# A minibinder against an ASCH domain-containing protein

## The starting design and its site

The starting design was a helical minibinder of 70 residues, modelled against an ASCH domain-containing protein from the Microgenomates group.

Starting design: MTPAERRLANYLQAAKDIARQLVEEDGMSPEEATEDALDHISDAFDDVTPASVRYMRPELREYLRELAAQ

Target: MIRHLAIFDQETVKRIFEGKKKTEGRFSKNKIPPFGKASRGDTVLVKVSGEKIVGQFTVDRVIYYDHPTSIELDGIKKKYGKELALPKTFWLDHEKVNYVTLMFIGAVTKFIIPPQIAKRDLRPWVVLG

In silico complex, binder last:
Amino acid sequence: MIRHLAIFDQETVKRIFEGKKKTEGRFSKNKIPPFGKASRGDTVLVKVSGEKIVGQFTVDRVIYYDHPTSIELDGIKKKYGKELALPKTFWLDHEKVNYVTLMFIGAVTKFIIPPQIAKRDLRPWVVLG
Amino acid sequence: MTPAERRLANYLQAAKDIARQLVEEDGMSPEEATEDALDHISDAFDDVTPASVRYMRPELREYLRELAAQ
Repeated sequence: MIRHLAIFDQETVKRIFEGKKKTEGRFSKNKIPPFGKASRGDTVLVKVSGEKIVGQFTVDRVIYYDHPTSIELDGIKKKYGKELALPKTFWLDHEKVNYVTLMFIGAVTKFIIPPQIAKRDLRPWVVLG
Repeated sequence: MTPAERRLANYLQAAKDIARQLVEEDGMSPEEATEDALDHISDAFDDVTPASVRYMRPELREYLRELAAQ
């Protein structure tokens, strides 16, 4: 079990806490976290950009694609694209995606008293250990 | 400044901070750090568009060039 700290935009956080977002997807050209670093049972601390840590979710399941095929990308787009509320052009402009992490959101907890974690690491996804 | 312009300015600053960290802590070349930083920001925020990335890339390159000259 590993803890992560990740920055989300406000609308995404709202959807997570409302139970309307059940899958978080991360898409990159380069191998950056959380690719290869997240597992079932991990905890993701949820931070709103420029604000405090407001809650957490557990990871129920992880699927990785390392250099997915066009068929695999199309499948991800069809199954999850509408749920992500991304612009239609997102997939056209990100056709060179090499690393995909799909994280299925489990238990969600909203914090009353946010933990204090120093903003020493400025990366939007940090593996804490 | 509009809210959208403020968000873009904040993304650029975050990208600069990430790129500097990648060069200084991870020993990454400036070119690699530029692309990785943009990748991080694009991955993290849904409203980062290709146009935003196209705008930020030269700004990051110049920033890292200036840092290397210090």

The binder's first helix lay along a target loop containing Asp121, Leu122 and Arg123. Its second helix crossed the target's strand and loop from Arg26 to Ile32 and also reached Pro124. The binder loop that followed met target Ile7 and Leu86, and the third helix rested on target Asp93.

All structures and changes in binding described here came from computation rather than measurement. Each step applied one or more swaps to the working design, meaning the best-ranked variant up to that point.

## Helices 1 and 2 across the target surface

Step 1 was Gln21Ile, in helix 1. The glutamine had rested against target Asp121 and hydrogen-bonded to it and to the backbone of Leu122. For this binder, the swap was predicted to hinder binding, and it was dropped. The variant could not be placed reliably on the target. Isoleucine's side chain cannot form hydrogen bonds, which probably accounted for the loss.

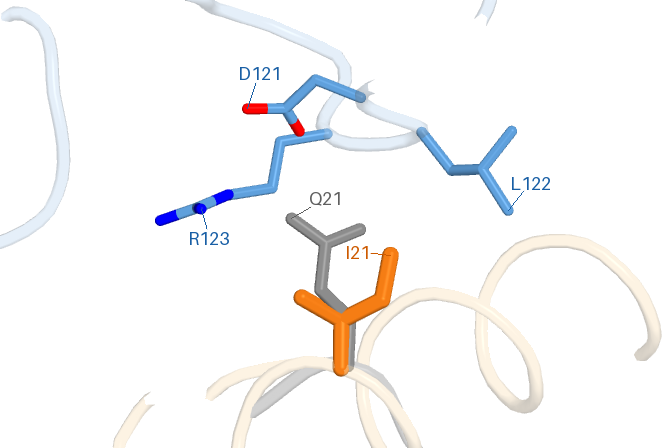
Gln21Ile is overlaid on the earlier pose near target Asp121, Leu122 and Arg123, with the old side chain gray, the new one orange and the target's residues blue. Throughout, dashed lines are the polar contacts of just the one model drawn; the text goes by what most predictions agree on, which may be fewer bonds.

Step 2 combined Asp39Gln and Asp43Trp in helix 2. Asp39 had touched target Ser28, Lys29 and Ile32 and hydrogen-bonded to the backbone of Lys29 and Asn30. Asp43 had lain against target Arg26 and bonded to the backbone of Phe27. The pair underperformed the working design in predicted binding and was set aside. No dependable pose emerged. Removing acidic groups beside a basic patch may have hurt, but this step could not separate the swaps.

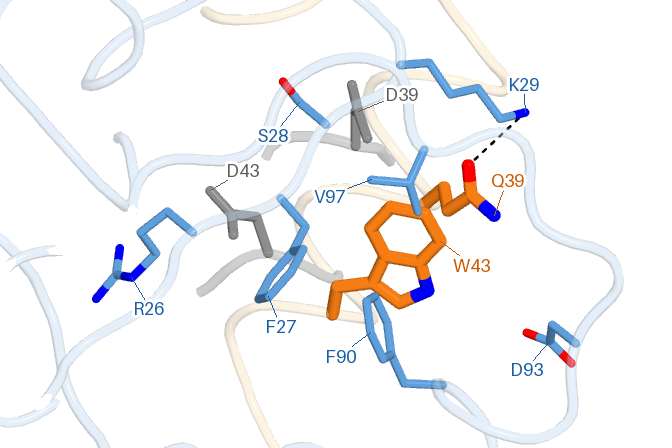
Asp39Gln and Asp43Trp are shown with target Arg26, Phe27, Ser28 and Lys29.

Step 3 paired Asp36Glu in helix 2 with Phe45Ile in the following loop. Asp36 had hydrogen-bonded to target Asn30, and Phe45 had leaned on target Ile7. Incorporating both reduced the expected affinity, so neither was kept. The binding geometry was uncertain, and either the longer acid or the missing aromatic ring could have been responsible.

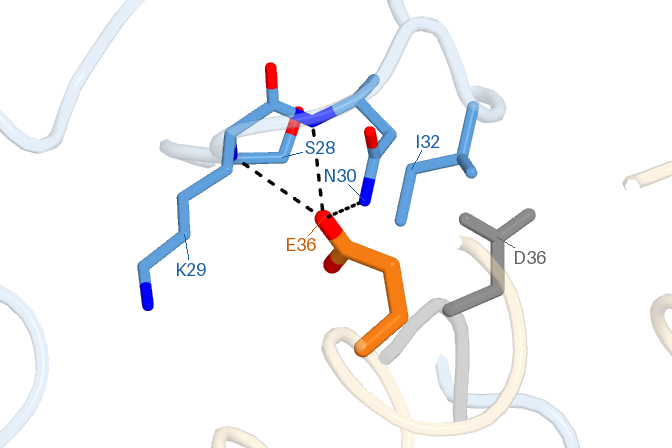
Asp36Glu is shown beside target Ser28, Lys29, Asn30 and Ile32.

Step 4 was Ile18Met, at a helix 1 position that had sat against target Leu122. Computed affinity for the target worsened, and isoleucine stayed. The new contacts could not be established, though flexible methionine may have offered a less settled surface than branched isoleucine.

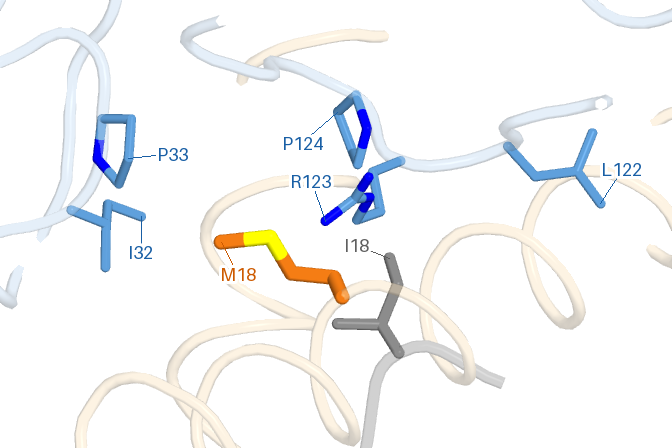
Ile18Met is shown with target Ile32, Leu122, Arg123 and Pro124.

Step 5 combined Asp36Glu with Phe45Glu, again changing the partners of target Asn30 and Ile7. Under these swaps, predicted affinity went down, and both were discarded. The model gave no trustworthy placement. A charge would be a poor partner for hydrophobic Ile7, but Asp36Glu was shared with step 3 and could have explained both results.

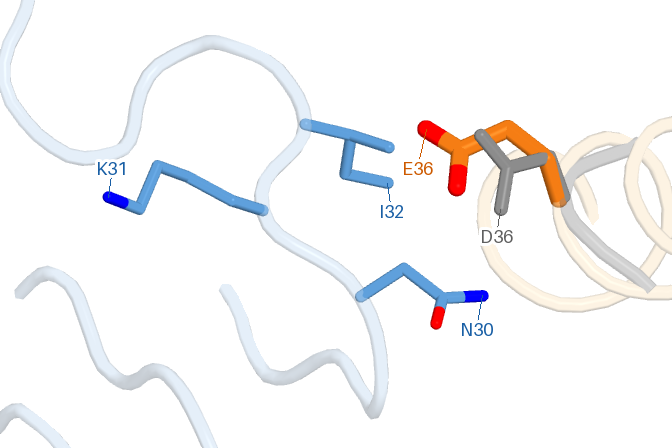
Asp36Glu is overlaid on the earlier pose beside target Asn30, Lys31 and Ile32.

Step 6 made Asp39Gln alone, replacing the aspartate that had bonded to the backbone of target Lys29 and Asn30. With glutamine in place, modelled binding fell, so aspartate was retained. The pose was unresolved, but a short, charged side chain probably suited this backbone better than a longer, neutral one. The loss in step 2 therefore need not have come from the tryptophan.

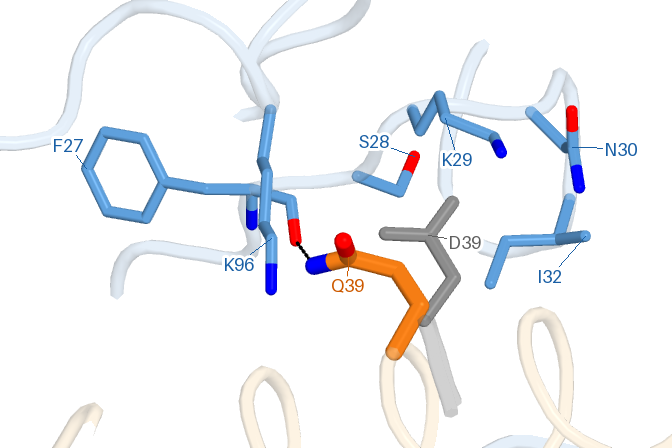
Asp39Gln is shown against target Ser28, Lys29, Asn30 and Ile32.

Step 7 was Glu35Arg, at a helix 2 residue that had only grazed target Asn30. For this binder, the charge reversal hindered predicted binding and was not adopted. No clear arrangement was obtained. So faint an original contact explained little, although repulsion from nearby target Lys29 was possible.

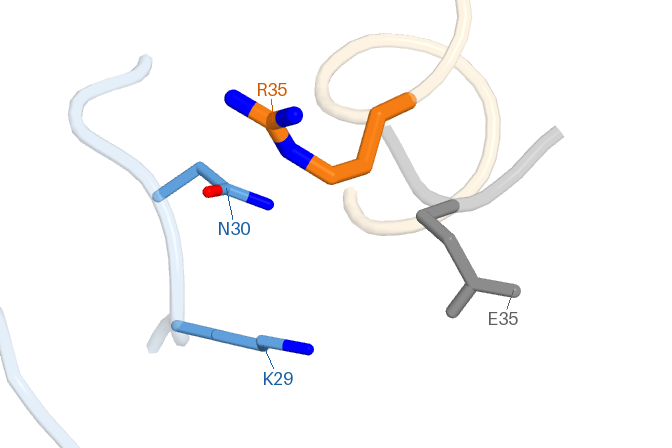
Glu35Arg is shown near target Lys29 and Asn30.

## Around target Arg123

Step 8 was His40Asp, in helix 2, where the histidine had nestled against target Ile32, Arg123 and Pro124. The variant ranked below the working design in computed binding and was dropped. Its position on the target was unclear. Aspartate probably could not replace the ring's packing against the nonpolar isoleucine and proline.

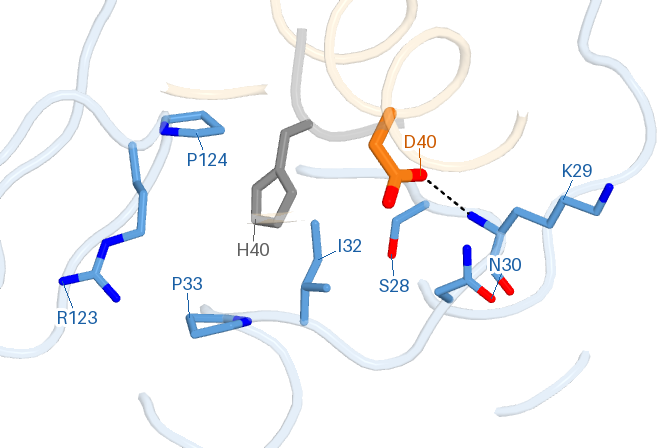
His40Asp is shown among target Ile32, Pro33, Arg123 and Pro124.

Step 9 was Leu22Ser, at a helix 1 position with no consistent target contact. Incorporating serine boosted predicted affinity greatly, and this variant became the working design. Ser22 hydrogen-bonded to target Arg123. Elsewhere, binder Asp36 lost its bond to target Asn30, and binder Asp46 no longer sat close to the like charge of target Asp9. The gain could have come from the new bond, or from a better fit once leucine's bulk was gone.

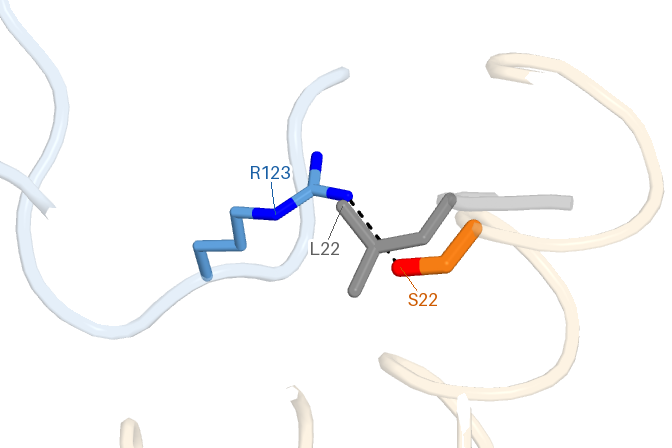
Leu22Ser is shown beside target Arg123.

Step 10 was His40Tyr, returning to the histidine that had lain against target Ile32, Arg123 and Pro124. Expected affinity worsened sharply, and histidine was kept. No credible pose was found. Since both a smaller acid and a larger ring fared poorly, this site seemed to favor histidine's particular size and polarity.

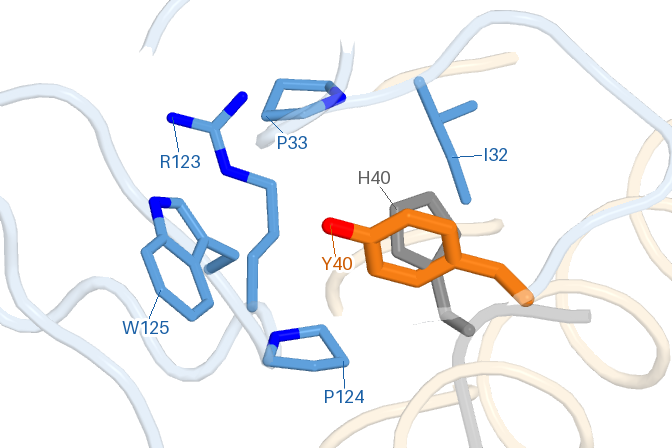
His40Tyr is shown with target Ile32, Arg123, Pro124 and Trp125.

## Helix 3 and target Asp93

Step 11 was Pro50Lys, in helix 3, where proline had rested on target Asp93. Under this swap, modelled affinity went up, and Lys50 joined Ser22 in the working design. Lys50 made a backbone-to-backbone hydrogen bond with target Asp93 and lay against Asp93, His94 and Glu95. Binder Ser42 gained hydrogen bonding to target His94, and binder Asp43 formed a salt bridge with target Arg26. Proline lacks a backbone NH, so the benefit may have owed as much to the backbone as to lysine's charge.

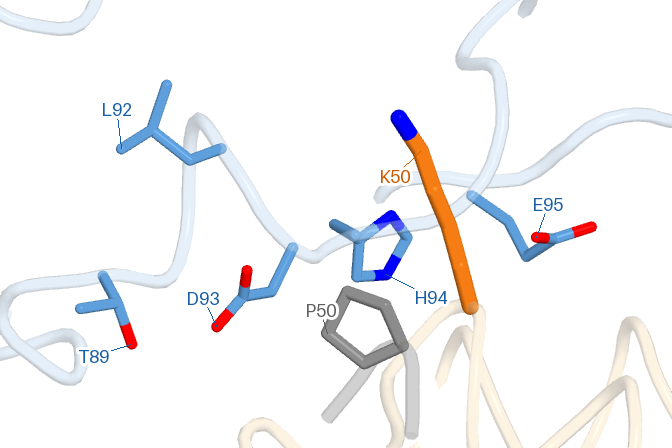
Pro50Lys is shown alongside target Asp93, His94 and Glu95.

## Helix 1 beside target Leu122

Step 12 was Arg20Asp, at a residue that had just brushed target Leu122. With aspartate in place, predicted binding fell steeply, so arginine stayed. The complex could not be modelled with confidence, and the slight original contact did not explain the loss. The swap may have destabilized helix 1 or upset its charge balance.

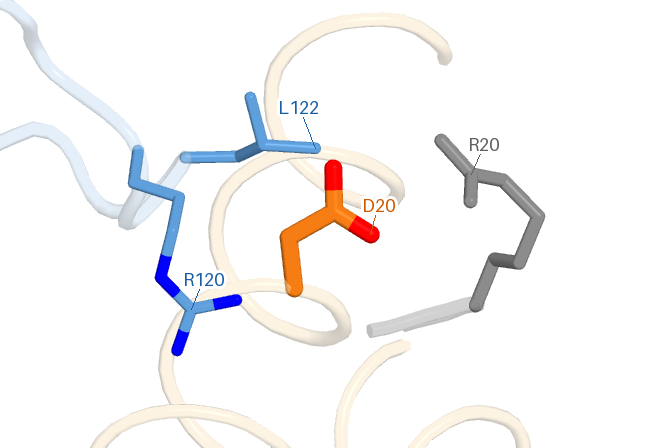
Arg20Asp is overlaid on the earlier pose near target Arg120 and Leu122.

## Helix 2 and the adjoining loop

Step 13 combined Asp43Ser and Asp46Pro. Asp43 had touched target Arg26, Phe27, Ser28 and Ile32, with a salt bridge to Arg26 and a hydrogen bond to the Phe27 backbone. Asp46, in the loop, had lain against target Leu86 and Pro87. For this binder, the pair was predicted to help binding, and both swaps were carried forward.

Ser43 kept only the bond to Phe27, while Pro46 contacted target Leu86, Pro87 and now Phe90. Binder Phe45 gained contact with target Asp9, whereas binder Ser42 and Thr49 parted from target His94 and Asp93, respectively. Proline plausibly suited the hydrophobic patch better than an acid did, but neither swap was tested alone.

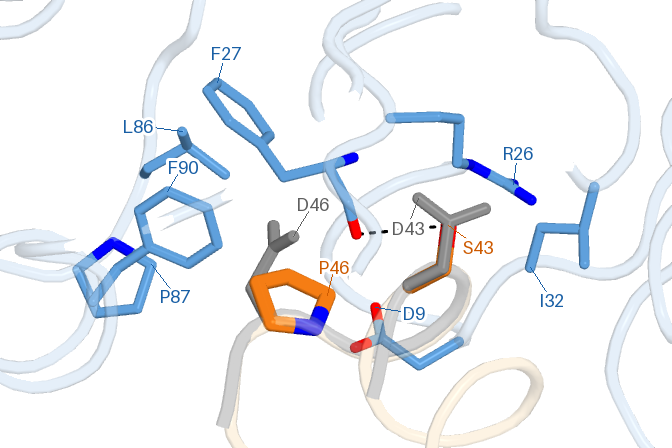
Asp43Ser and Asp46Pro are shown with target Arg26, Phe27, Leu86, Pro87 and Phe90.

## Near target Arg123, Asp9 and Lys29

Step 14 was Ser22Ala, replacing the serine that had hydrogen-bonded to target Arg123. The variant roughly matched the working design in predicted binding, and serine was retained. Ala22 made only glancing contact with the arginine. The bond thus seemed dispensable, suggesting that step 9 had gained mainly by replacing leucine with something small.

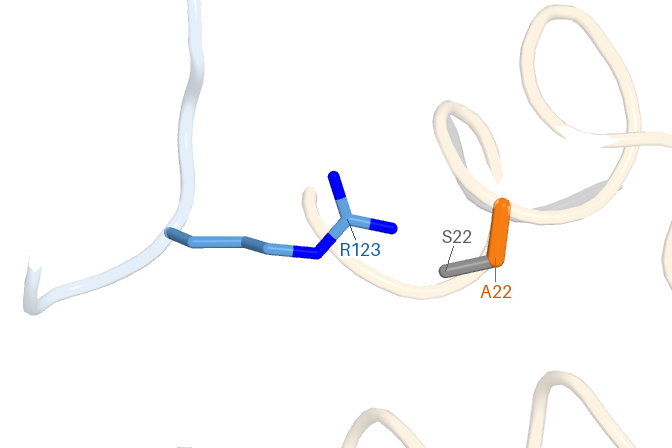
Ser22Ala is shown beside target Arg123.

Step 15 was Asp47Glu, at a loop residue that had sat near the like charge of target Asp9. Incorporating glutamate scarcely altered computed affinity, and it was not kept. Glu47 rested on target Pro87, and binder Tyr11 gained a hydrogen bond to target Asp9. These contacts apparently brought little net benefit.

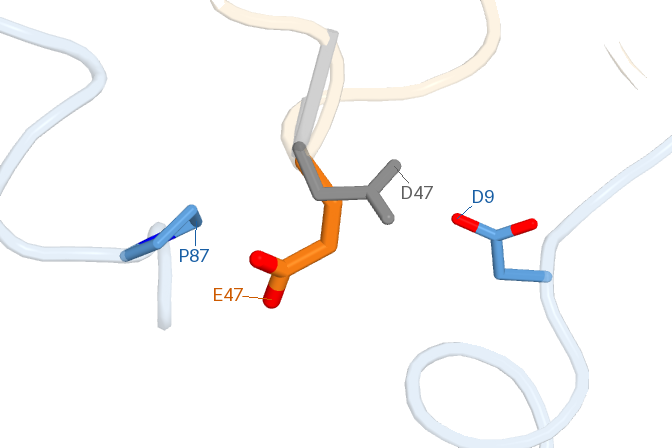
Asp47Glu is shown with target Asp9 and Pro87.

Step 16 was Asp26Glu, in helix 1, where aspartate had formed a salt bridge with target Arg123. Predicted affinity was essentially maintained, and the working design stood. Glu26 made the same bridge, so charge probably mattered more here than length.

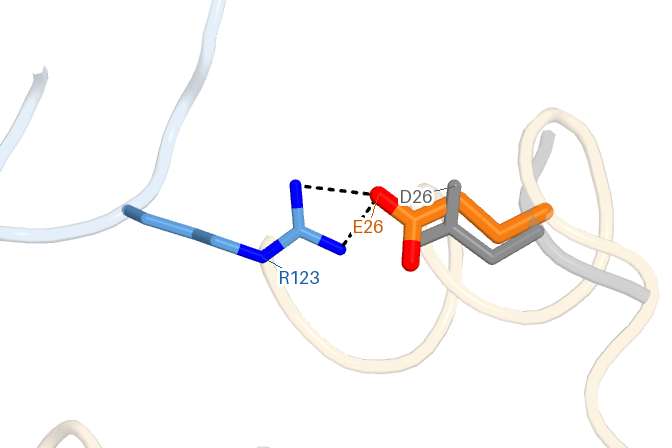
Asp26Glu is shown next to target Arg123.

Step 17 was Glu35Trp, at the helix 2 residue that by then lightly touched target Lys29. Under this swap, expected affinity held about steady, and glutamate stayed. Trp35 found no lasting target contact, although binder Thr49 regained target Asp93 and binder Lys50 formed a salt bridge with target Glu95. Position 35 seemed to tolerate bulk, pointing to positive charge as the problem in step 7, though that swap was made on a different working design.

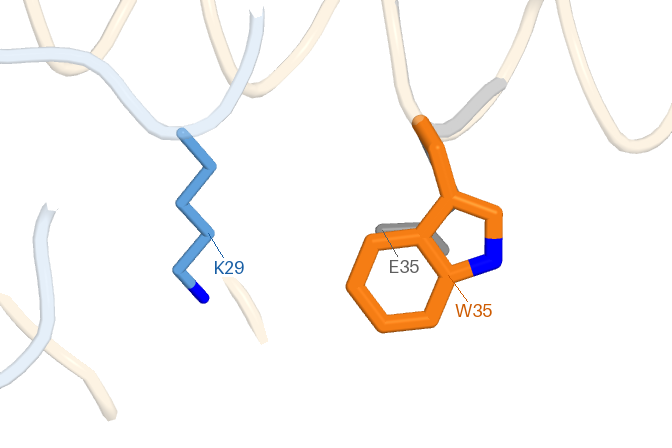
Glu35Trp is shown near target Lys29.

## The whole interface

The best design came from step 13 and carried Leu22Ser, Asp43Ser, Asp46Pro and Pro50Lys. It ranked far above the start in predicted binding, and its interface was modelled with confidence.

Final design: MTPAERRLANYLQAAKDIARQSVEEDGMSPEEATEDALDHISSAFPDVTKASVRYMRPELREYLRELAAQ

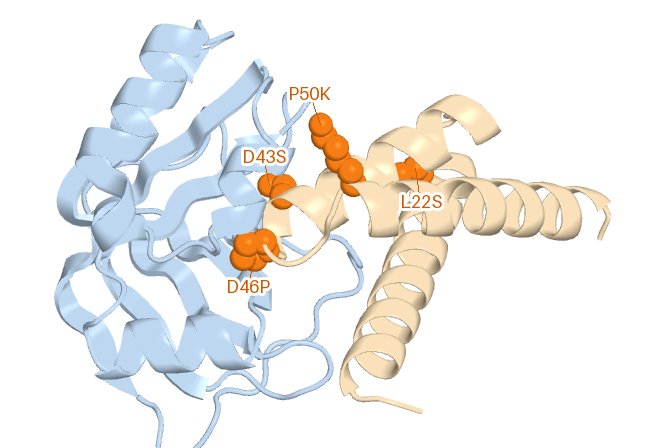
The final complex is shown with the target pale blue, the binder pale orange and the side chains that differ from the start as orange spheres.

## What the target favored in a binder

Along the target's Asp121 to Pro124 loop, the predictions favored a binder with hydrogen-bonding Gln21, branched Ile18 and a small residue at position 22, either serine or alanine. Either acid served at binder position 26, opposite target Arg123.

In helix 2, they favored Asp39 against the backbone of target Lys29 and Asn30, and His40 between target Ile32 and Pro124. Binder Ser43 and Pro46 were favored as a pair, giving target Phe27 a small hydrogen-bonding partner and the Leu86, Pro87 and Phe90 patch a nonpolar one. Lysine was preferred to proline at binder position 50, beside target Asp93. Binder Asp36 and Phe45 were worth retaining, though their roles were never separated.

The predictions argued against leucine's bulk at binder position 22, isoleucine at 21, methionine at 18, glutamine at 39, and aspartate or tyrosine at 40. They also disfavored the charge reversals at 20 and 35, even though those residues hardly reached the target.